Q: The target is an Asp23/Gls24 family envelope stress response protein from Eubacteriales.

Target sequence: MSFANNNGIVQISDDVLVAIVQTATMEIDGVYSINSNLASEIIGRFGKKTAFKGINIFNEENKLIININLSIKQNYKILEVCENVQNKVKTAIENMTGLDIDKININVVSIELDKNKNLDKKED

Starting minibinder: PAFYFELRFPNGDQITVFLDENAEDWDEEEIAAYLEAARDFIDEVEEEAESDDNFEFIVGYDDTTVTFEFRR

Computed backbone of the complex, before any changes:
Amino acid sequence: MSFANNNGIVQISDDVLVAIVQTATMEIDGVYSINSNLASEIIGRFGKKTAFKGINIFNEENKLIININLSIKQNYKILEVCENVQNKVKTAIENMTGLDIDKININVVSIELDKNKNLDKKED
Amino acid sequence: PAFYFELRFPNGDQITVFLDENAEDWDEEEIAAYLEAARDFIDEVEEEAESDDNFEFIVGYDDTTVTFEFRR
Repeated sequence: MSFANNNGIVQISDDVLVAIVQTATMEIDGVYSINSNLASEIIGRFGKKTAFKGINIFNEENKLIININLSIKQNYKILEVCENVQNKVKTAIENMTGLDIDKININVVSIELDKNKNLDKKED
Repeated sequence: PAFYFELRFPNGDQITVFLDENAEDWDEEEIAAYLEAARDFIDEVEEEAESDDNFEFIVGYDDTTVTFEFRR
């Protein structure tokens, strides 16, 4: 993927961008997983693209649009967690690649019941 | 069909909370926990709006959307 930034043209593989986003996202307290609900079923069929495991990265006019599907741990504030992810990902991409980010979209697709392992889910 | 809440920040970032995209496989406790988290998210948005933030809150269902704007 080719980009022009403040210092010239940069070429970065989609897999590297996804790895940066994945790593930064999973560092945030309250993120249970990068979730692949409906999009994951489609991605599982495709098996690799930049829409990998709930992360989609697009280039629009030399700026990145990043979509992240998340499952968040119960008892965390969704707004706070998502804002932390957005800030962390933005900083990580800008620091490591120098690329401009247009926007980071978070999709919360489920809440994981951290404390419901008390057998609420399984019977007999 | 997806039912969702979406928050758009002035800098272009978005947060979307999908309510029933995967709920068909959830038991009642999982659904209740998700709805509680979604209600807490709405409460957080209202608190941010009182902090004089300028953002849009959108409620969507399938092909239909309703937009609420928070202004100073």

All structures and binding changes here are computed predictions, not measurements.

The first trial makes Q14M, A37L and E44N in the binder. What do the old residues touch, and what happens?

A: Gln14, on the second strand, hydrogen-bonds through its backbone to the target's Gln86, Ile104, Asn105 and Ile106. On the helix, Ala37 grazes the target's Ile78 and Ile111, while Glu44 meets Lys77 and hydrogen-bonds to the backbone of Ile78 and Leu79. The modelled interaction gets much weaker, with no reliable placement of the binder. Shorter, neutral asparagine may fail to replace Glu44's bonds, though any of the changes could contribute.

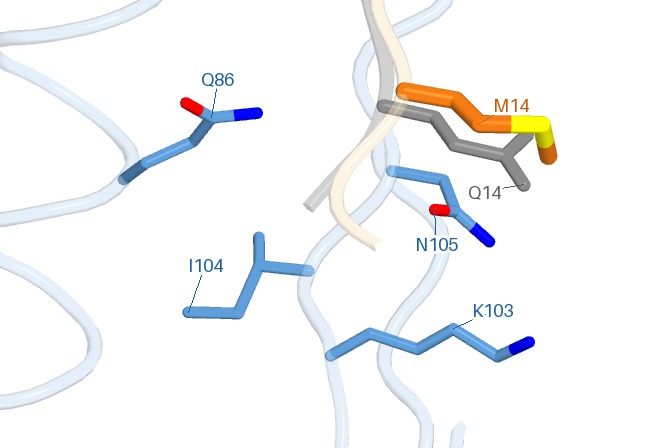
Q14M beside the target's Gln86, Ile104 and Asn105, with the old side chain gray, the new one orange and target residues blue. Dashes in these pictures mark polar contacts in a single prediction; some don't hold up in repeat predictions, and the text doesn't count them.

Q: What about Q14E with D53R? Binder Gln14 lies against the target's Asn105, and Asp53, in a loop, has no stable partner.

A: This is predicted to strengthen binding, and it becomes the parent sequence. Glu14 keeps most of the backbone bonds, and Arg53 forms a salt bridge with the target's Glu83. The new charge pair may help, but its effect is not isolated.

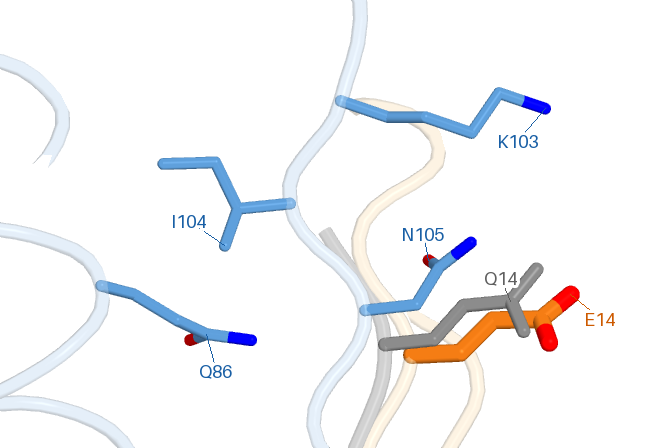
Q14E near the target's Gln86, Lys103, Ile104 and Asn105.

Q: Next come L7M and F41M. Binder Leu7, on the first strand, touches the target's Leu79, and helical Phe41 covers Ile78 and Leu79.

A: Predicted binding weakens sharply, and the binder has no dependable position. Flexible methionines may fit this hydrophobic patch less snugly than a branched chain and a flat ring.

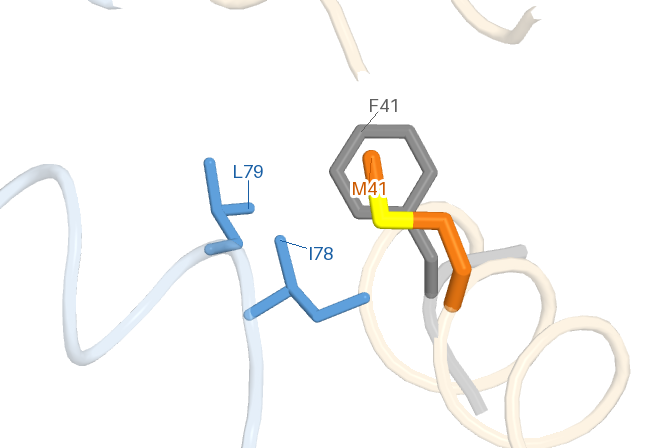
F41M beside the target's Ile78 and Leu79.

Q: And F18Q, E36H and E44M? Binder Phe18 pairs its backbone with the target's Val108, Glu36 has no steady contact, and Glu44 hydrogen-bonds to the backbone from Ile78 to Glu80.

A: The modelled interaction is far weaker, and the complex is uncertain. Those target residues begin a helix, where exposed backbone NH groups typically welcome a carboxylate. Methionine cannot cap them that way, which is one possible cause.

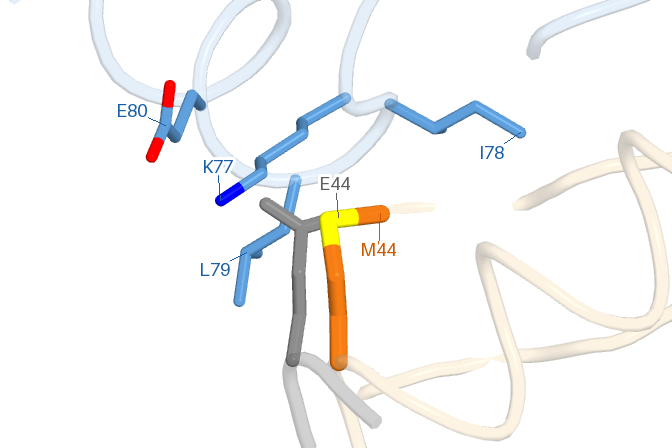
E44M with the target's Lys77, Ile78, Leu79 and Glu80.

Q: How do L7V, E14T and A37I fare? Binder Leu7 touches the target's Leu79, Glu14 rests on Asn105, and Ala37 only brushes Ile78 and Ile111.

A: The modelled interaction gets stronger, and all three enter the parent sequence. Val7 still reaches Leu79, Thr14 adds a hydrogen bond to Asn105 and restores backbone pairing with Ile104, and Ile37 sits against Ile111. Binder Phe9 also meets the target's Glu83. Threonine suits a strand and isoleucine offers more hydrophobic surface, so both plausibly contribute.

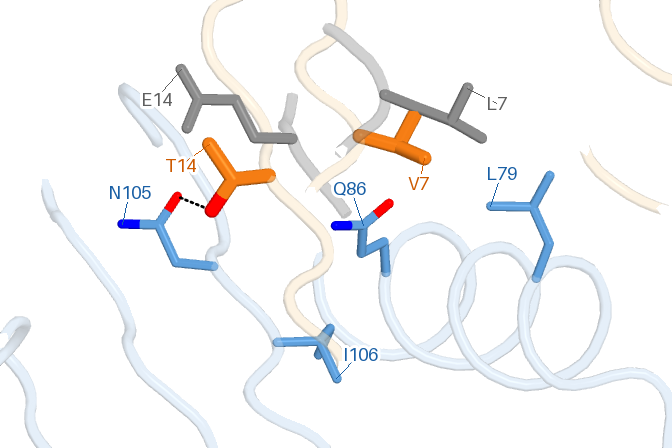
E14T and L7V with the target's Leu79, Gln86, Asn105 and Ile106.

Q: Then Y34F and E44R? Binder Tyr34, on the helix, touches the target's Ile111 and Leu113 and hydrogen-bonds to the Ile111 backbone. Glu44 caps the target helix.

A: A large weakening is predicted, with no trustworthy arrangement of the chains. Phenylalanine lacks tyrosine's hydroxyl, and arginine brings positive charge to a site that seems to want an acceptor. Either could be costly.

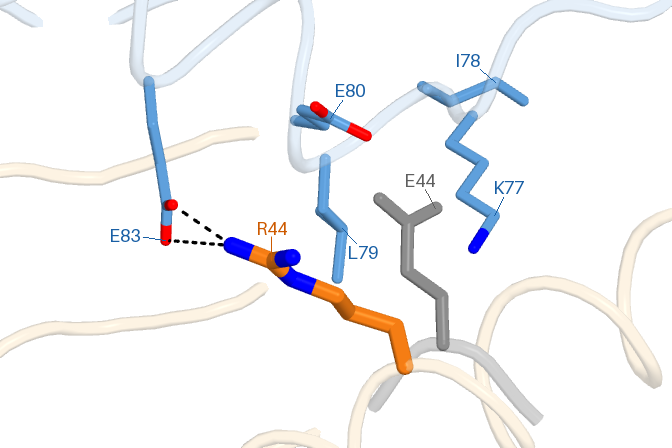
E44R near the target's Lys77, Ile78, Leu79, Glu80 and Glu83.

Q: What follows from Y4F and I15L? Binder Tyr4 has no stable target contact, while Ile15, on the second strand, rests against the target's Cys82 and Gln86.

A: Modelled binding gets much weaker. Phe4 remains uninvolved, and Leu15 trades Gln86 for Leu79 and Ile106. Binder Phe9 gains the target's Leu79, but Thr14 loses its pairing with Ile104, and Glu30 leaves Leu113. Leucine's different branching may shift the strand, although Y4F could affect the binder's fold.

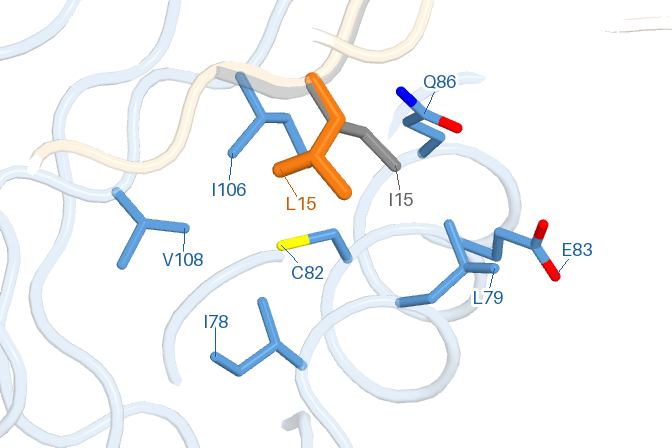
I15L among the target's Leu79, Cys82, Gln86 and Ile106.

Q: Take D13E, E21Y and R53E. Binder Asp13 touches the target's Gln86, bonds to the Ile104 backbone and forms a salt bridge with Lys90. Glu21 skims Val109 and Ser110, and Arg53 pairs with Glu83.

A: Predicted binding is about the same, so the parent sequence stays. Glu13 keeps the Lys90 and Ile104 bonds and swaps Gln86 for Lys103, while Tyr21 and Glu53 find no steady partner. The Glu83 bridge appears dispensable, unless contacts gained along the strand compensate.

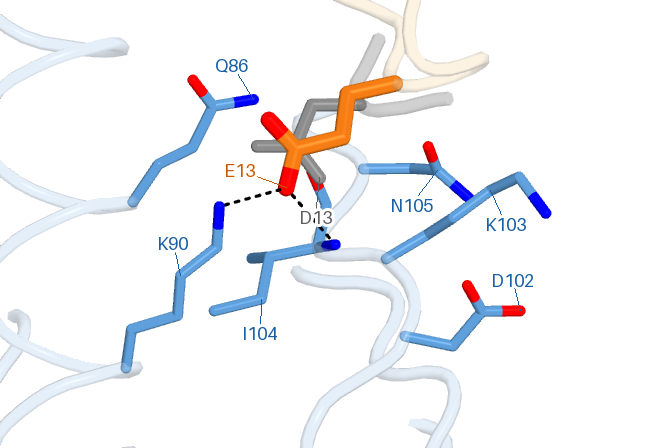
D13E near the target's Gln86, Lys90, Lys103 and Ile104.

Q: What about I15L with V17I? Binder Ile15 touches the target's Cys82 and Gln86, and Val17, further along the strand, touches Ile78 and Val108.

A: The pair is predicted to weaken binding greatly, leaving the binder's placement unresolved. Leu15 again accompanies a large loss, suggesting that shape matters here beyond hydrophobicity. The larger Ile17 might also crowd the interface.

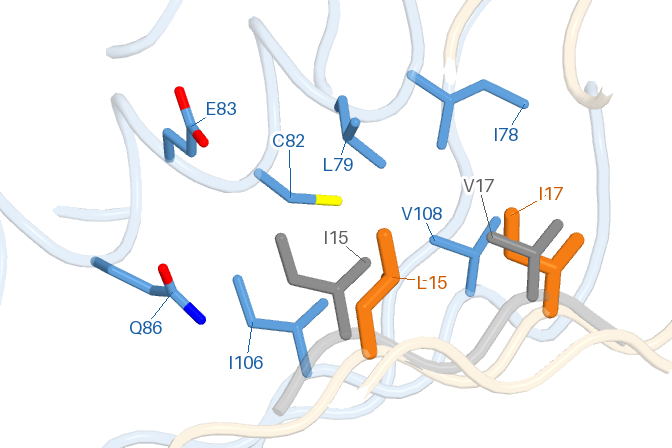
I15L and V17I with the target's Ile78, Cys82, Gln86 and Val108.

Q: And E29Y with E44P? Binder Glu29 has no lasting contact, and Glu44 holds the target's backbone from Ile78 to Glu80.

A: The modelled interaction becomes far weaker. Neither new residue engages the target, and the binder's Thr14 and Tyr34 lose hydrogen bonds to the Ile104 and Ile111 backbones. Proline cannot supply the cap and probably distorts the binder's helix too.

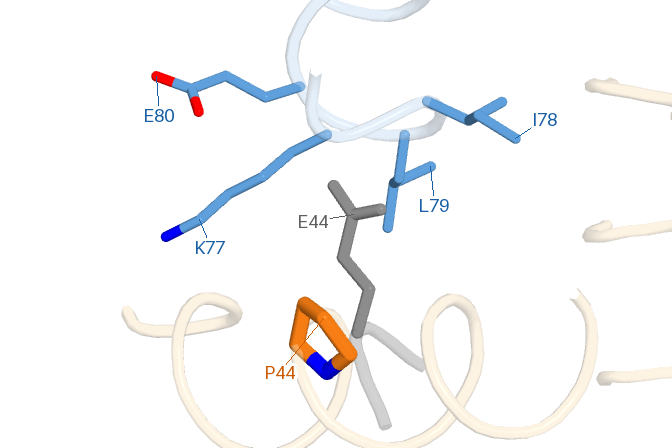
E44P beside the target's Lys77, Ile78, Leu79 and Glu80.

Q: Next are P1A, E21L and E44K. Binder Pro1 makes no steady contact, Glu21 grazes the target's Val109 and Ser110, and Glu44 provides the cap.

A: Binding is predicted to get much weaker, and no clear complex emerges. Lysine is the likeliest cause, since its amine cannot accept the backbone hydrogen bonds and the other changes are peripheral.

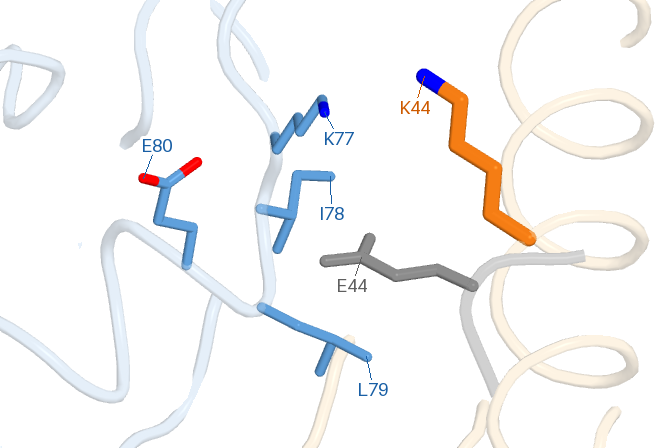
E44K near the target's Lys77, Ile78, Leu79 and Glu80.

Q: How about D13N and E48L? Binder Asp13 bridges to the target's Lys90, and helical Glu48 touches Leu79 while lying near the similarly charged Glu83.

A: Together they strengthen the modelled interaction and are carried into the parent sequence. Asn13 gives up the salt bridge but keeps Gln86 and the Ile104 backbone bond, and now nestles against Ile104. Binder Ile15 gains Leu79, though Thr14 loses its Ile104 pairing. Leu48 only brushes Leu79, so any benefit from it may come from removing repulsion.

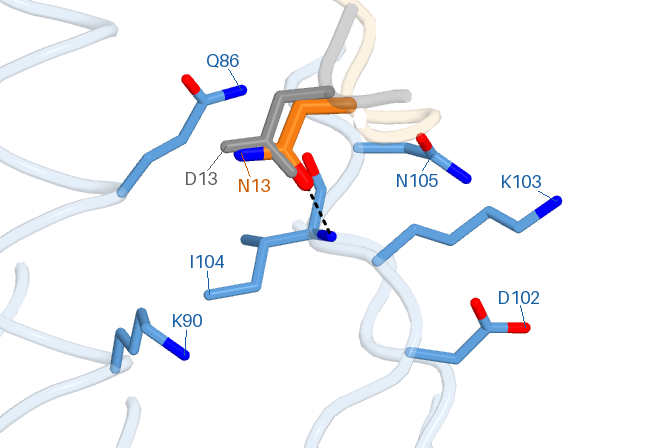
D13N with the target's Gln86, Lys90, Lys103 and Ile104.

Q: What do D20P and N22Y do? Binder Asp20 and Asn22 sit in a loop without stable target contacts.

A: Predicted binding hardly moves, and neither is kept. Pro20 and Tyr22 also lack partners, which probably explains the tolerance.

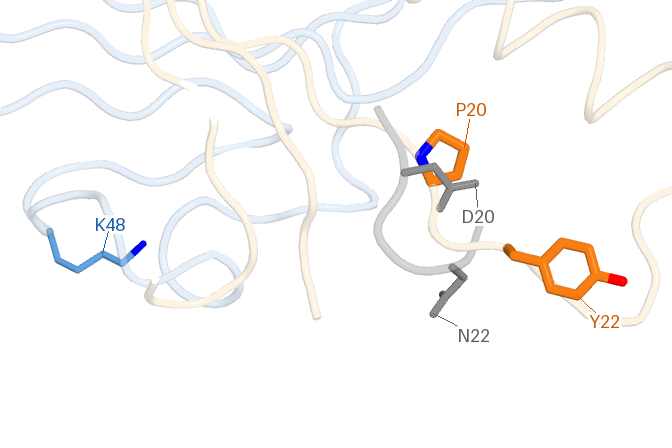
D20P and N22Y with the target's Lys48.

Q: And D20P with E21I? Neither binder residue holds the target in the current parent sequence.

A: The modelled interaction is essentially unchanged, so the parent sequence stands. Pro20 and Ile21 stay clear of the target, apparently leaving the added hydrophobic surface unused.

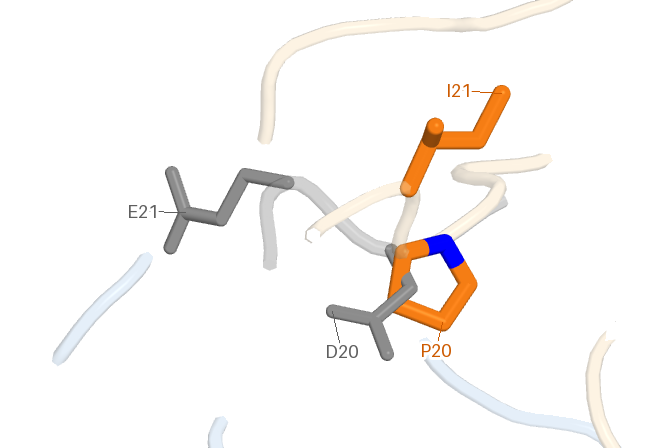
E21I and D20P, with the old binder laid onto the new pose and no target residue close enough to draw.

Q: Consider V17F, D20W and E44Y. Binder Val17 touches the target's Ile78 and Val108, Asp20 is free, and Glu44 both touches and caps the start of the target helix.

A: These are predicted to weaken binding substantially. Phe17 keeps its neighbours and adds Ile111, while Trp20 finds no partner. Tyr44 still touches Lys77, Ile78 and Leu79, but the backbone hydrogen bonds disappear. Contact alone seems a poor substitute for the cap, though Phe17's bulk may also hurt.

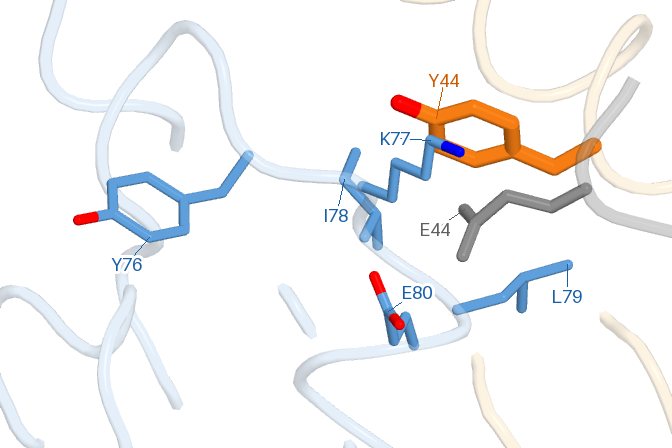
E44Y beside the target's Tyr76, Lys77, Ile78, Leu79 and Glu80.

Q: What about P10A, D20P and E21I, all at binder loop positions with no steady target contact?

A: No real change in binding is predicted, and they are set aside. The new residues stay unengaged. Binder Tyr4 picks up the target's Arg45, with no evident benefit.

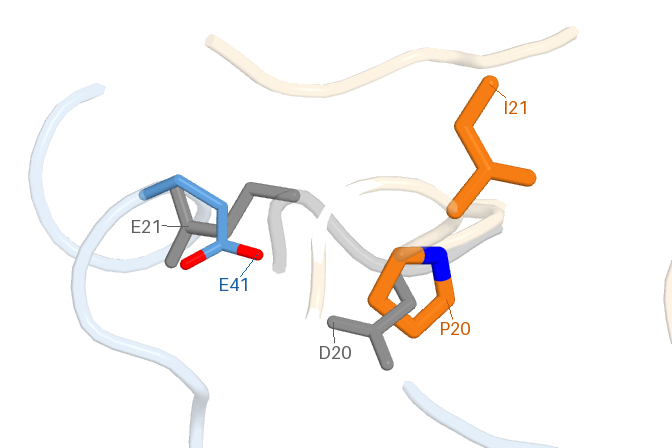
E21I and D20P with the target's Glu41, the old binder laid onto the new pose.

Q: And N13D with T14R? Binder Asn13 touches the target's Gln86 and Ile104, and Thr14 hydrogen-bonds to Asn105 alongside its backbone bonds.

A: Modelled binding stays roughly level, and the parent sequence is retained. Asp13 recovers the Lys90 bridge, and Arg14 bonds to Asn107 while pairing with the Ile104 and Ile106 backbones. Position 14 probably accepts varied polar residues because its backbone does much of the work.

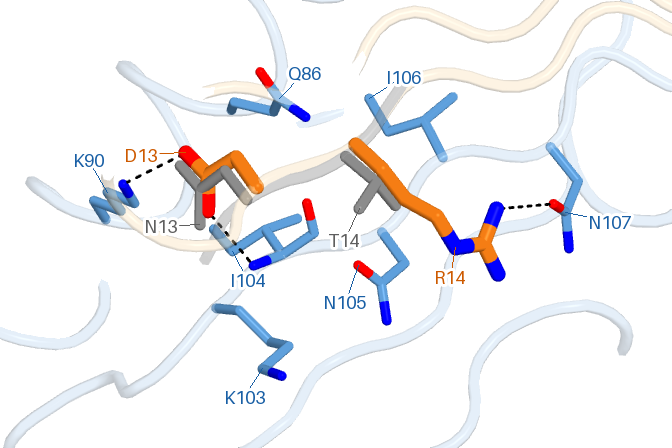
T14R and N13D with the target's Gln86, Lys90, Asn105 and Asn107.

Q: What happens with G12A, E29M and V45E? Binder Gly12 lightly touches the target's Lys103 and Asn105, Glu29 grazes Lys117, and Val45 brushes Leu79.

A: The modelled interaction gets much weaker, with no reliable docking. Such faint contacts do not explain it. Alanine might strain the turn into the second strand, or Glu45 might put charge into a hydrophobic setting.

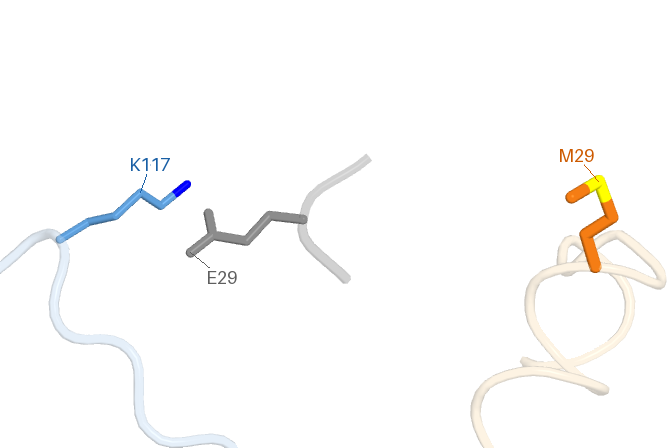
E29M near the target's Lys117, with the variant laid onto the earlier design's pose.

Q: Which design is best overall?

A: It is the parent sequence carrying L7V, D13N, Q14T, A37I, E48L and D53R. Its predicted binding is much stronger than the starting design's, and its interface is modelled with confidence.

Final sequence: PAFYFEVRFPNGNTITVFLDENAEDWDEEEIAAYLEIARDFIDEVEELAESDRNFEFIVGYDDTTVTFEFRR

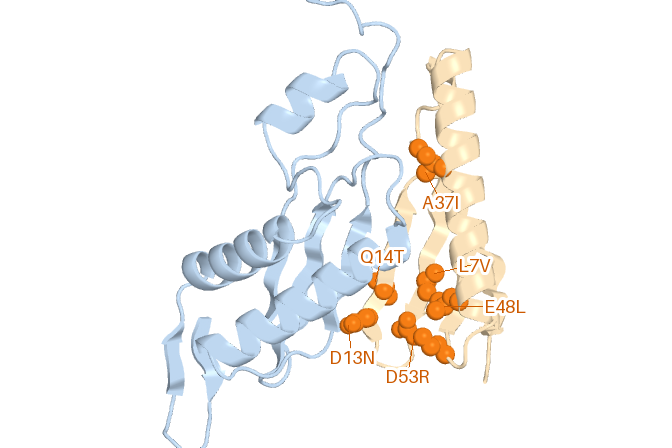
The whole final complex, with the target pale blue, the binder pale orange and side chains that differ from the start as orange spheres.

Q: What does this target want from a binder?

A: The predictions favor a strand that pairs with the target's Ile106 and Val108, here through binder Thr14, Thr16 and Phe18. Positions 13 and 14 suit polar side chains. Branched Ile15 and Val17, with Val7 and aromatic Phe41, cover the hydrophobic surface around the target's Ile78, Leu79, Cys82 and Val108. Binder Tyr34 and Ile37 cover the target's Ile111, with Tyr34 and Ala33 reaching Leu113.

The most consistent preference is for binder Glu44, capping the target's backbone from Ile78 to Glu80. Every replacement accompanies a large predicted loss, although none is tested alone. The predictions also favor avoiding leucine at 15 and, more tentatively, larger residues at 17 and an acid at 48 near the target's Glu83. The salt bridges from binder positions 13 and 53 appear optional, and the changes tried in the loop at 20 to 22 offer no predicted gain.